# A nanobody against a Paenibacillus YolD-like protein

The starting design was a 126-residue nanobody (VHH) that could not be placed with confidence anywhere on its target, a YolD-like family protein from Paenibacillus, possibly represented here by a single domain.

Target: MKSSANRENEKLAKVLSEALQDQKFIILKIYDENGDRQITGLITQIDQEFRRLKVSHEDGIDWIPLDDLLSAEIAINYTESFN

Starting nanobody: QVQLQESGGGLVQAGGSLRLSCAASGGTGLIFAMAWFRQAPGKAREFAAGIRWAGGTTDYEDSVKGRFTISRDNAKNTMYLQMNSLKPEDTAVYYCAALNILRRVASLRGPEYDYWGKGTQVTVSS

All structures and outcomes here were predicted by computer and judged at the binding interface, not measured. Numbering runs sequentially along each chain rather than by an antibody scheme. Each step made replacements in the current lead, the best nanobody so far.

## The three binding loops

The first step combined G29E and F32L in CDR1 with L102A in CDR3, at positions with no known contacts. The variant ranked about level with the start, remained unplaced and was set aside.

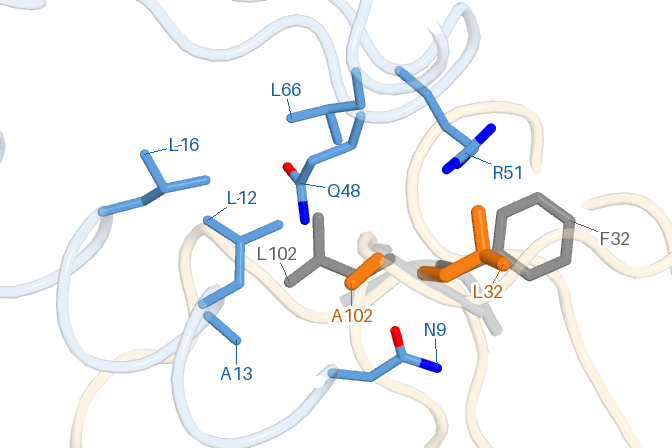
Binder replacements L102A and F32L with target L12, L16, Q48 and L66; in close-ups the old side chain is gray, the new one orange and the target blue. Dashes in these pictures mark polar contacts in a single prediction; the text follows the consensus of the predictions, so the two can differ.

Step two changed CDR3, still without identifiable partners, through N100W and R104N, adding a large ring and removing a positive charge. It scored below the start, with no reliable pose to explain why.

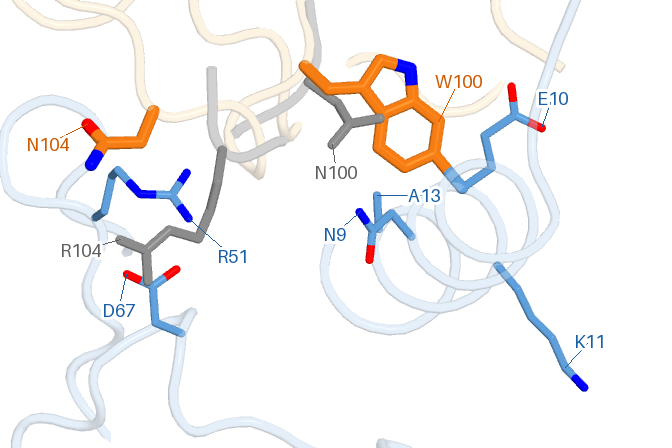
Binder R104N and N100W with target N9, E10, R51 and D67.

In step three, L30Q made a CDR1 position polar and R103S shortened a CDR3 side chain. Neither original residue had an established contact. The pair ranked lower, and the binder's position stayed uncertain.

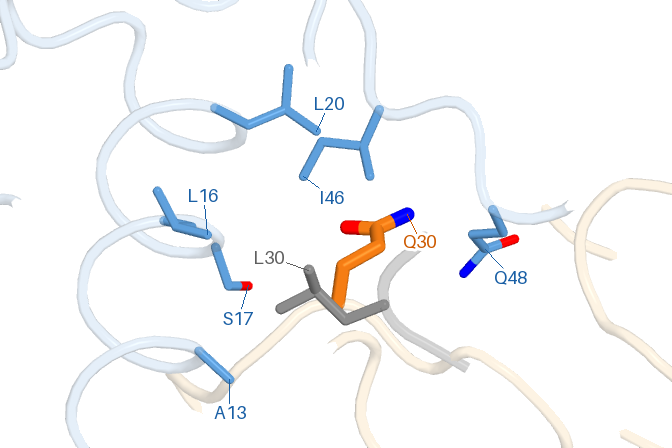
Binder L30Q with target A13, L16, S17 and I46.

Step four paired A54S in CDR2 with R103G, again without known partners. This variant scored below the start and offered no dependable structure to interpret.

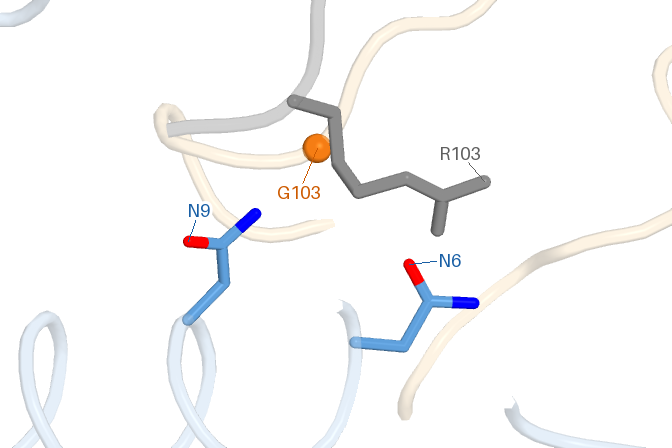
Binder R103G with target N6 and N9.

Step five removed a CDR1 ring with F32G and moved a side-chain branch in CDR3 with I101L, both on the unplaced starting design. The result ranked higher and became the current lead, now with a defined pose. Binder L101 lay against target Q48, R51 and L66 and hydrogen-bonded through its backbone to R51, while binder G32 made no consistent contact. Leucine may have fitted better, or losing the ring may have made room; the two effects were not separated.

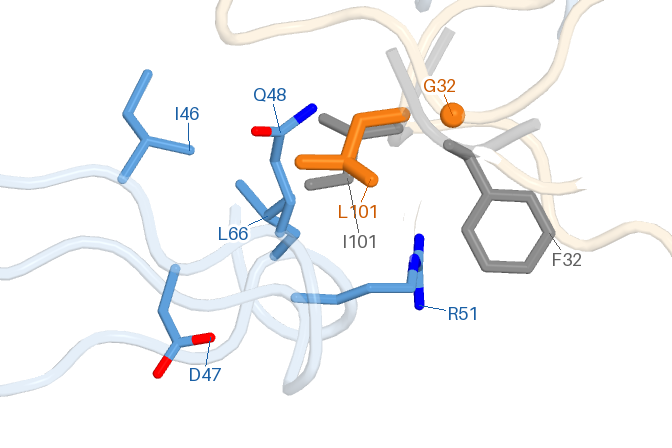
Binder I101L and F32G with target Q48, R51 and L66.

## CDR3 and its neighbours

Step six, Y115L, replaced a CDR3 tyrosine that only grazed target A13. It scored below the current lead, and the pose became uncertain. So faint a contact did not explain the loss, though the tyrosine may have supported the loop's shape.

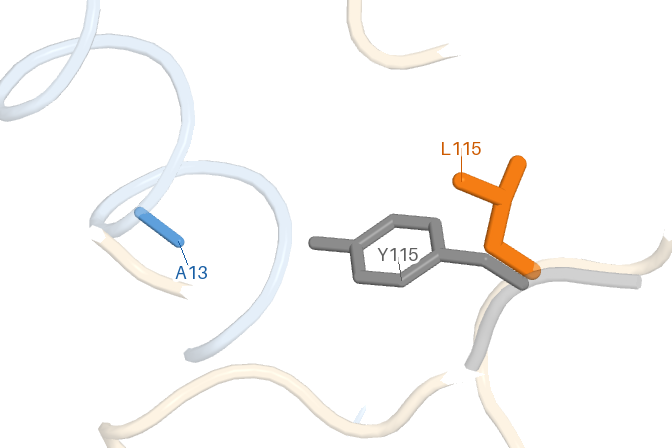
Binder Y115L with target A13.

Step seven made three conservative replacements: A54S, L101I and E112D. Binder A54 had rested on target E49, L101 on target Q48, R51 and L66, and E112 on target M1, with a hydrogen bond to the backbone of K2. The trio ranked lower and could not be placed reliably. A shorter aspartate might have fallen short of K2, but no single cause could be assigned.

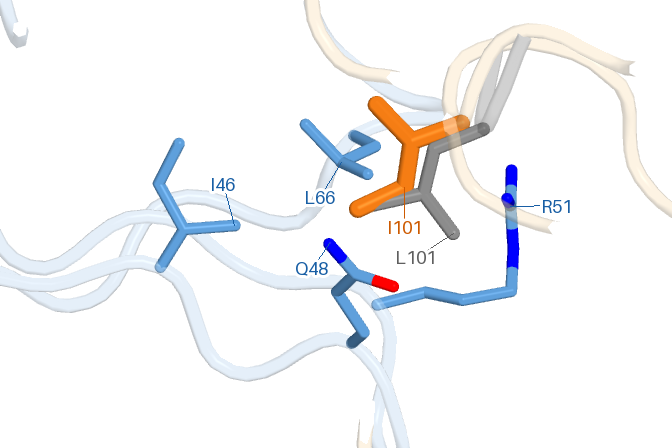
Binder L101I with target Q48, R51 and L66.

Step eight tested L102P. This leucine had nestled among target N9, L12, A13 and L66, its backbone hydrogen-bonded to R51. The variant scored far below the current lead and lost its defined pose. Proline lacks both leucine's reach and a backbone NH, and it restricts loop geometry, so it probably disturbed packing and backbone bonding together.

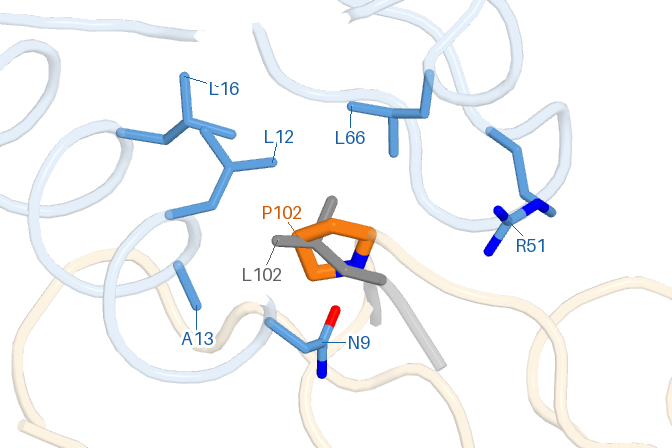
Binder L102P with target N9, L12, A13, R51 and L66.

G27Y, A54N and D114R made up step nine. Binder G27 had brushed target S17 and Q21, A54 had touched target E49, and D114 had pressed against the similarly charged target E10. The combination ranked far lower, with no trustworthy pose. Any benefit from reversing the charge may have been outweighed by added bulk or lost glycine flexibility.

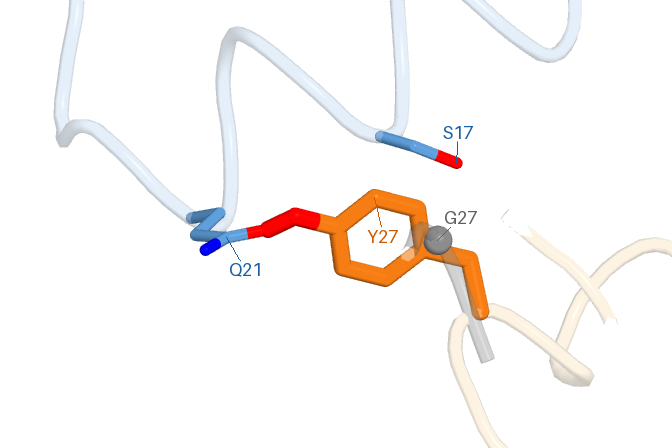
Binder G27Y with target S17 and Q21.

## The target's N-terminal region

Step ten joined I31L, R103Y and D114Y. Binder I31 had a backbone hydrogen bond to target Q48, R103 touched and hydrogen-bonded to target N6, and D114 sat against target E10. The variant ranked about the same, so the current lead stayed.

Binder Y103 now lay on target N6 and N9, Y114 lay on target K2 and E10, and binder Y103, N100 and Y115 all hydrogen-bonded to E10. However, binder L31 kept only a faint contact with target Q48, and R104 left target D67. Gains and losses may have cancelled.

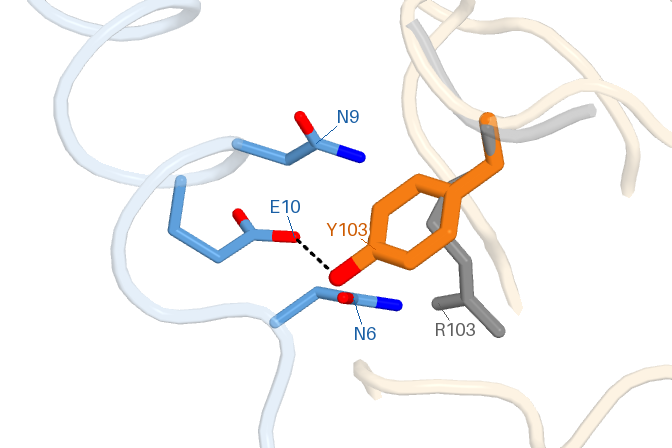
Binder R103Y with target N6, N9 and E10.

Step eleven introduced three nonpolar side chains through R103L, E112M and Y115I. The originals had hydrogen-bonded to target N6, engaged target M1 and K2, and skimmed target A13, respectively. It scored below the current lead, without a secure pose. This polar stretch of the target plausibly needed hydrogen-bonding partners.

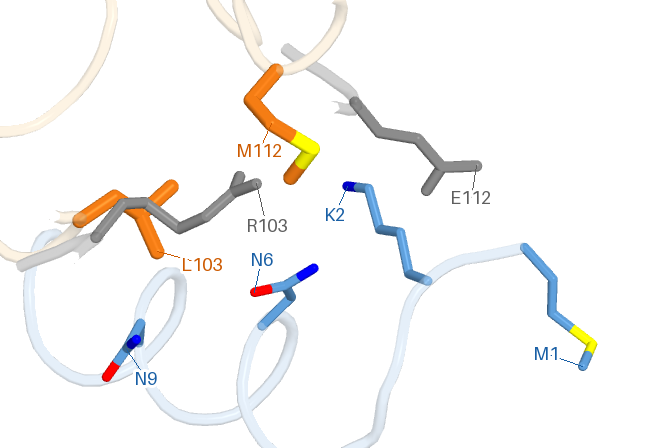
Binder R103L and E112M with target M1, K2, N6 and N9.

In step twelve, A54G removed the methyl group beside target E49, and L101W enlarged the residue lying against target Q48, R51 and L66. The design ranked far lower and its placement was uncertain. Tryptophan may have been too large for that space, although the glycine could also have contributed.

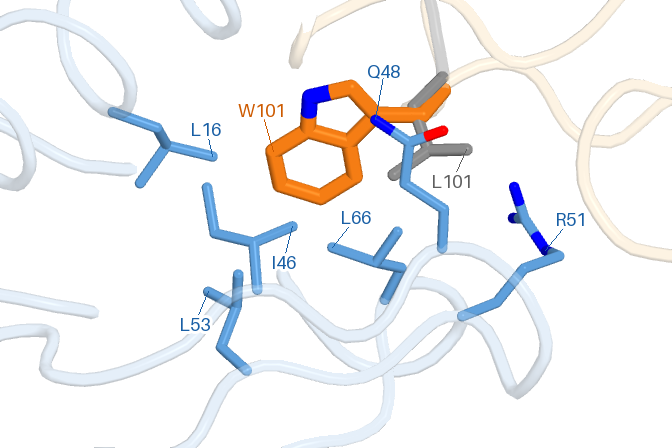
Binder L101W with target I46, Q48, R51 and L66.

Step thirteen made R103S alone, replacing the arginine that touched and hydrogen-bonded to target N6. It scored below the current lead and gave no reliable pose. Serine is polar but was probably too short to reach across to the target's helix.

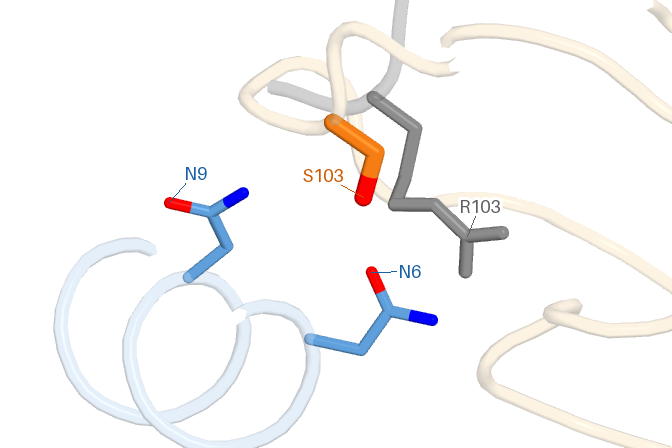
Binder R103S with target N6 and N9.

## The surface around target Q48 and R51

Step fourteen combined G29L, W53Q and L102G. Binder G29 had a backbone hydrogen bond to target Q48, which W53 just brushed, while L102 sat among target N9, L12, A13 and L66. The variant ranked far lower and could not be positioned with confidence. Losing the leucine at 102 was a likely cause, given the proline result, but it was not isolated here.

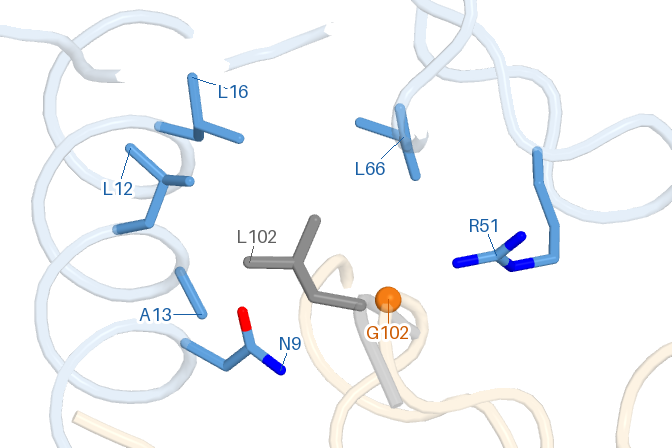
Binder L102G, laid onto the earlier design's pose, with target N9, L12, A13 and L66.

Step fifteen was G29K, at the glycine whose backbone bonded to target Q48. It scored far above the current lead and took its place. Binder K29 lay against target L20 and I46, suggesting that lysine's long hydrocarbon stem covered this nonpolar patch while its charged tip could stay in water. Glutamate and leucine had been tried here only alongside replacements of L102, so neither gave a fair comparison.

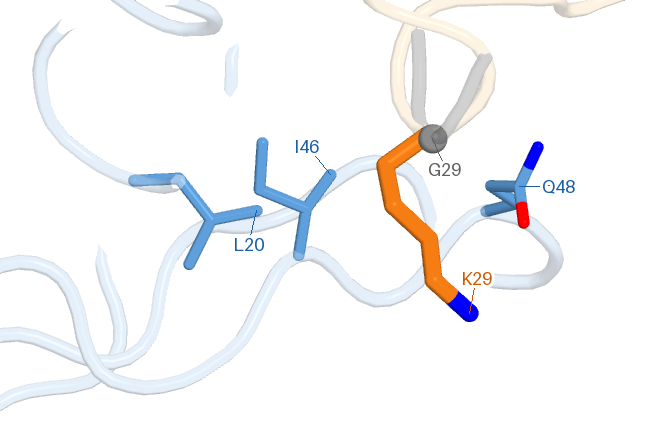
Binder G29K with target L20, I46 and Q48.

Step sixteen brought L101I and R103S together. The leucine had contacted target Q48, R51 and L66, and the arginine had bonded to target N6. The pair ranked lower than the current lead. Binder I101 kept the same partners, but S103 only grazed target N6, N9 and R51, and binder L102 lost its backbone bond to R51. In CDR2, W53 took over from A54 against target Q48, and G55 gained a backbone bond to target E49. Serine's short reach again seemed the likelier problem.

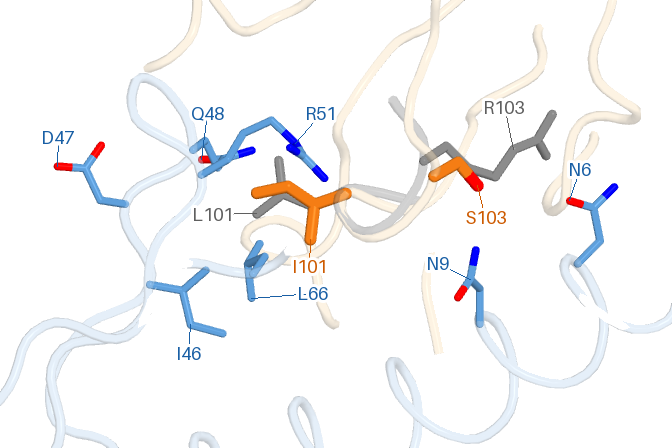
Binder L101I and R103S with target N6, Q48, R51 and L66.

Step seventeen comprised W53F, A54S and D114W. Binder W53 had made only glancing contact with target Q48, and A54 had rested on target Q48 and E49. Binder D114 had a backbone bond to target K2 and lay close to the negative E10. This variant scored above the current lead and replaced it.

Binder F53 settled on target Q48, while S54 hydrogen-bonded to the backbone of target E49 and touched R51. Binder W114 kept the backbone bond and spread over target K2, N6, R7 and E10, and binder N100 and Y115 gained hydrogen bonds to E10. Exchanging a repelling charge for a broad ring probably helped, though the credit belonged to the set.

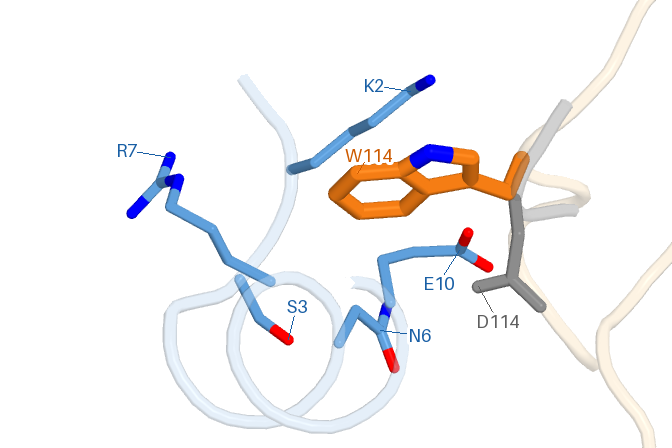
Binder D114W with target K2, N6, R7 and E10.

Step eighteen, S54G, removed the side chain that bonded to the backbone of target E49 and touched R51. The design ranked lower. Binder G54 merely skimmed target Q48 and E49, suggesting that the serine's hydroxyl had helped hold CDR2 in place.

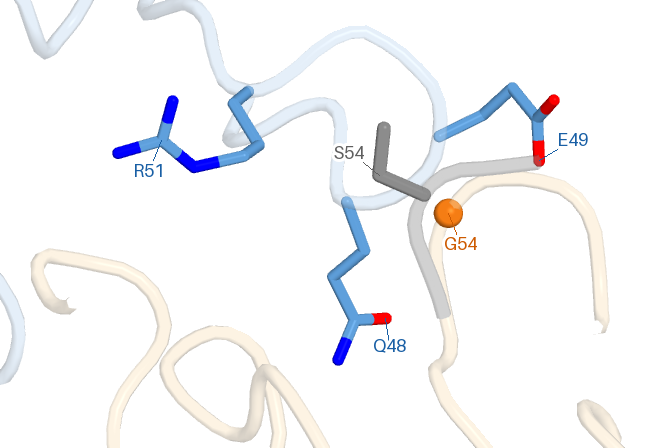
Binder S54G with target Q48, E49 and R51.

Step nineteen tried R104K. The arginine had formed a salt bridge with target D67 while lying near the positive target R51. The variant scored about even with the current lead and was not adopted. Binder K104 still touched D67 without the salt bridge, and binder E112 lost contact with target K2. The bridge may have added little, perhaps being offset by repulsion from R51.

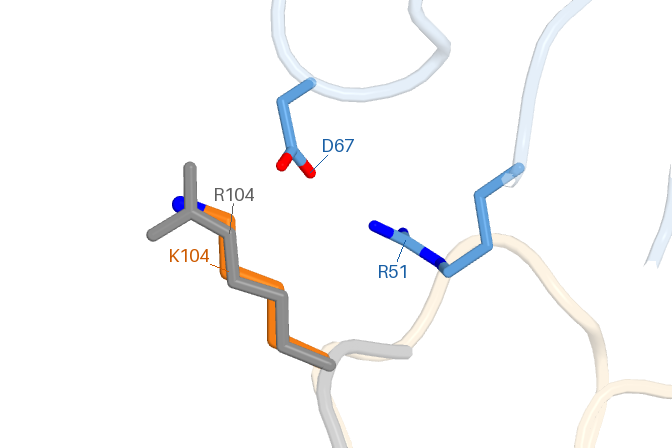
Binder R104K with target R51 and D67.

## The whole interface

The best design came from step seventeen and carried G29K, F32G, W53F, A54S, I101L and D114W. It ranked far higher than the start, with moderate confidence in its predicted interface.

Final nanobody: QVQLQESGGGLVQAGGSLRLSCAASGGTKLIGAMAWFRQAPGKAREFAAGIRFSGGTTDYEDSVKGRFTISRDNAKNTMYLQMNSLKPEDTAVYYCAALNLLRRVASLRGPEYWYWGKGTQVTVSS

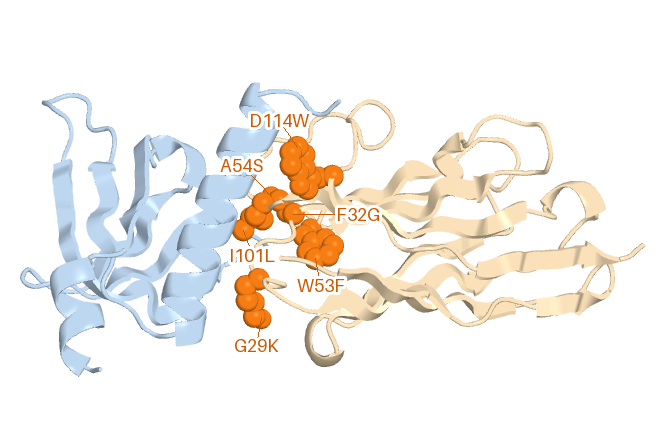
The final complex, with the target pale blue, the binder pale orange and side chains that differ from the start as orange spheres.

The predictions favored a nonpolar centre, with binder L101 and L102 covering target L12, A13 and L66 and bonding through their backbones to R51. In CDR1 they favored lysine at 29, reaching target L20 and I46, the clearest single gain. Next to it, binder L30 covered target A13, L16, S17 and I46, and the backbones of T28 and I31 held target Q48.

Around that centre, they favored a small hydroxyl at binder 54 for the backbone of target E49, and a long hydrogen-bonding side chain at 103 for the helix carrying target N6. Tyrosine was preferred to leucine at 115, and arginine or lysine served at 104. Phenylalanine at 53 and tryptophan at 114, in place of an acid beside target E10, were supported only as part of a set.

The predictions disfavored proline at binder 102, serine at 103 and glycine at 54. Less directly, they argued against glycine at 102, tryptophan at 101 and purely nonpolar side chains at 103 and 112.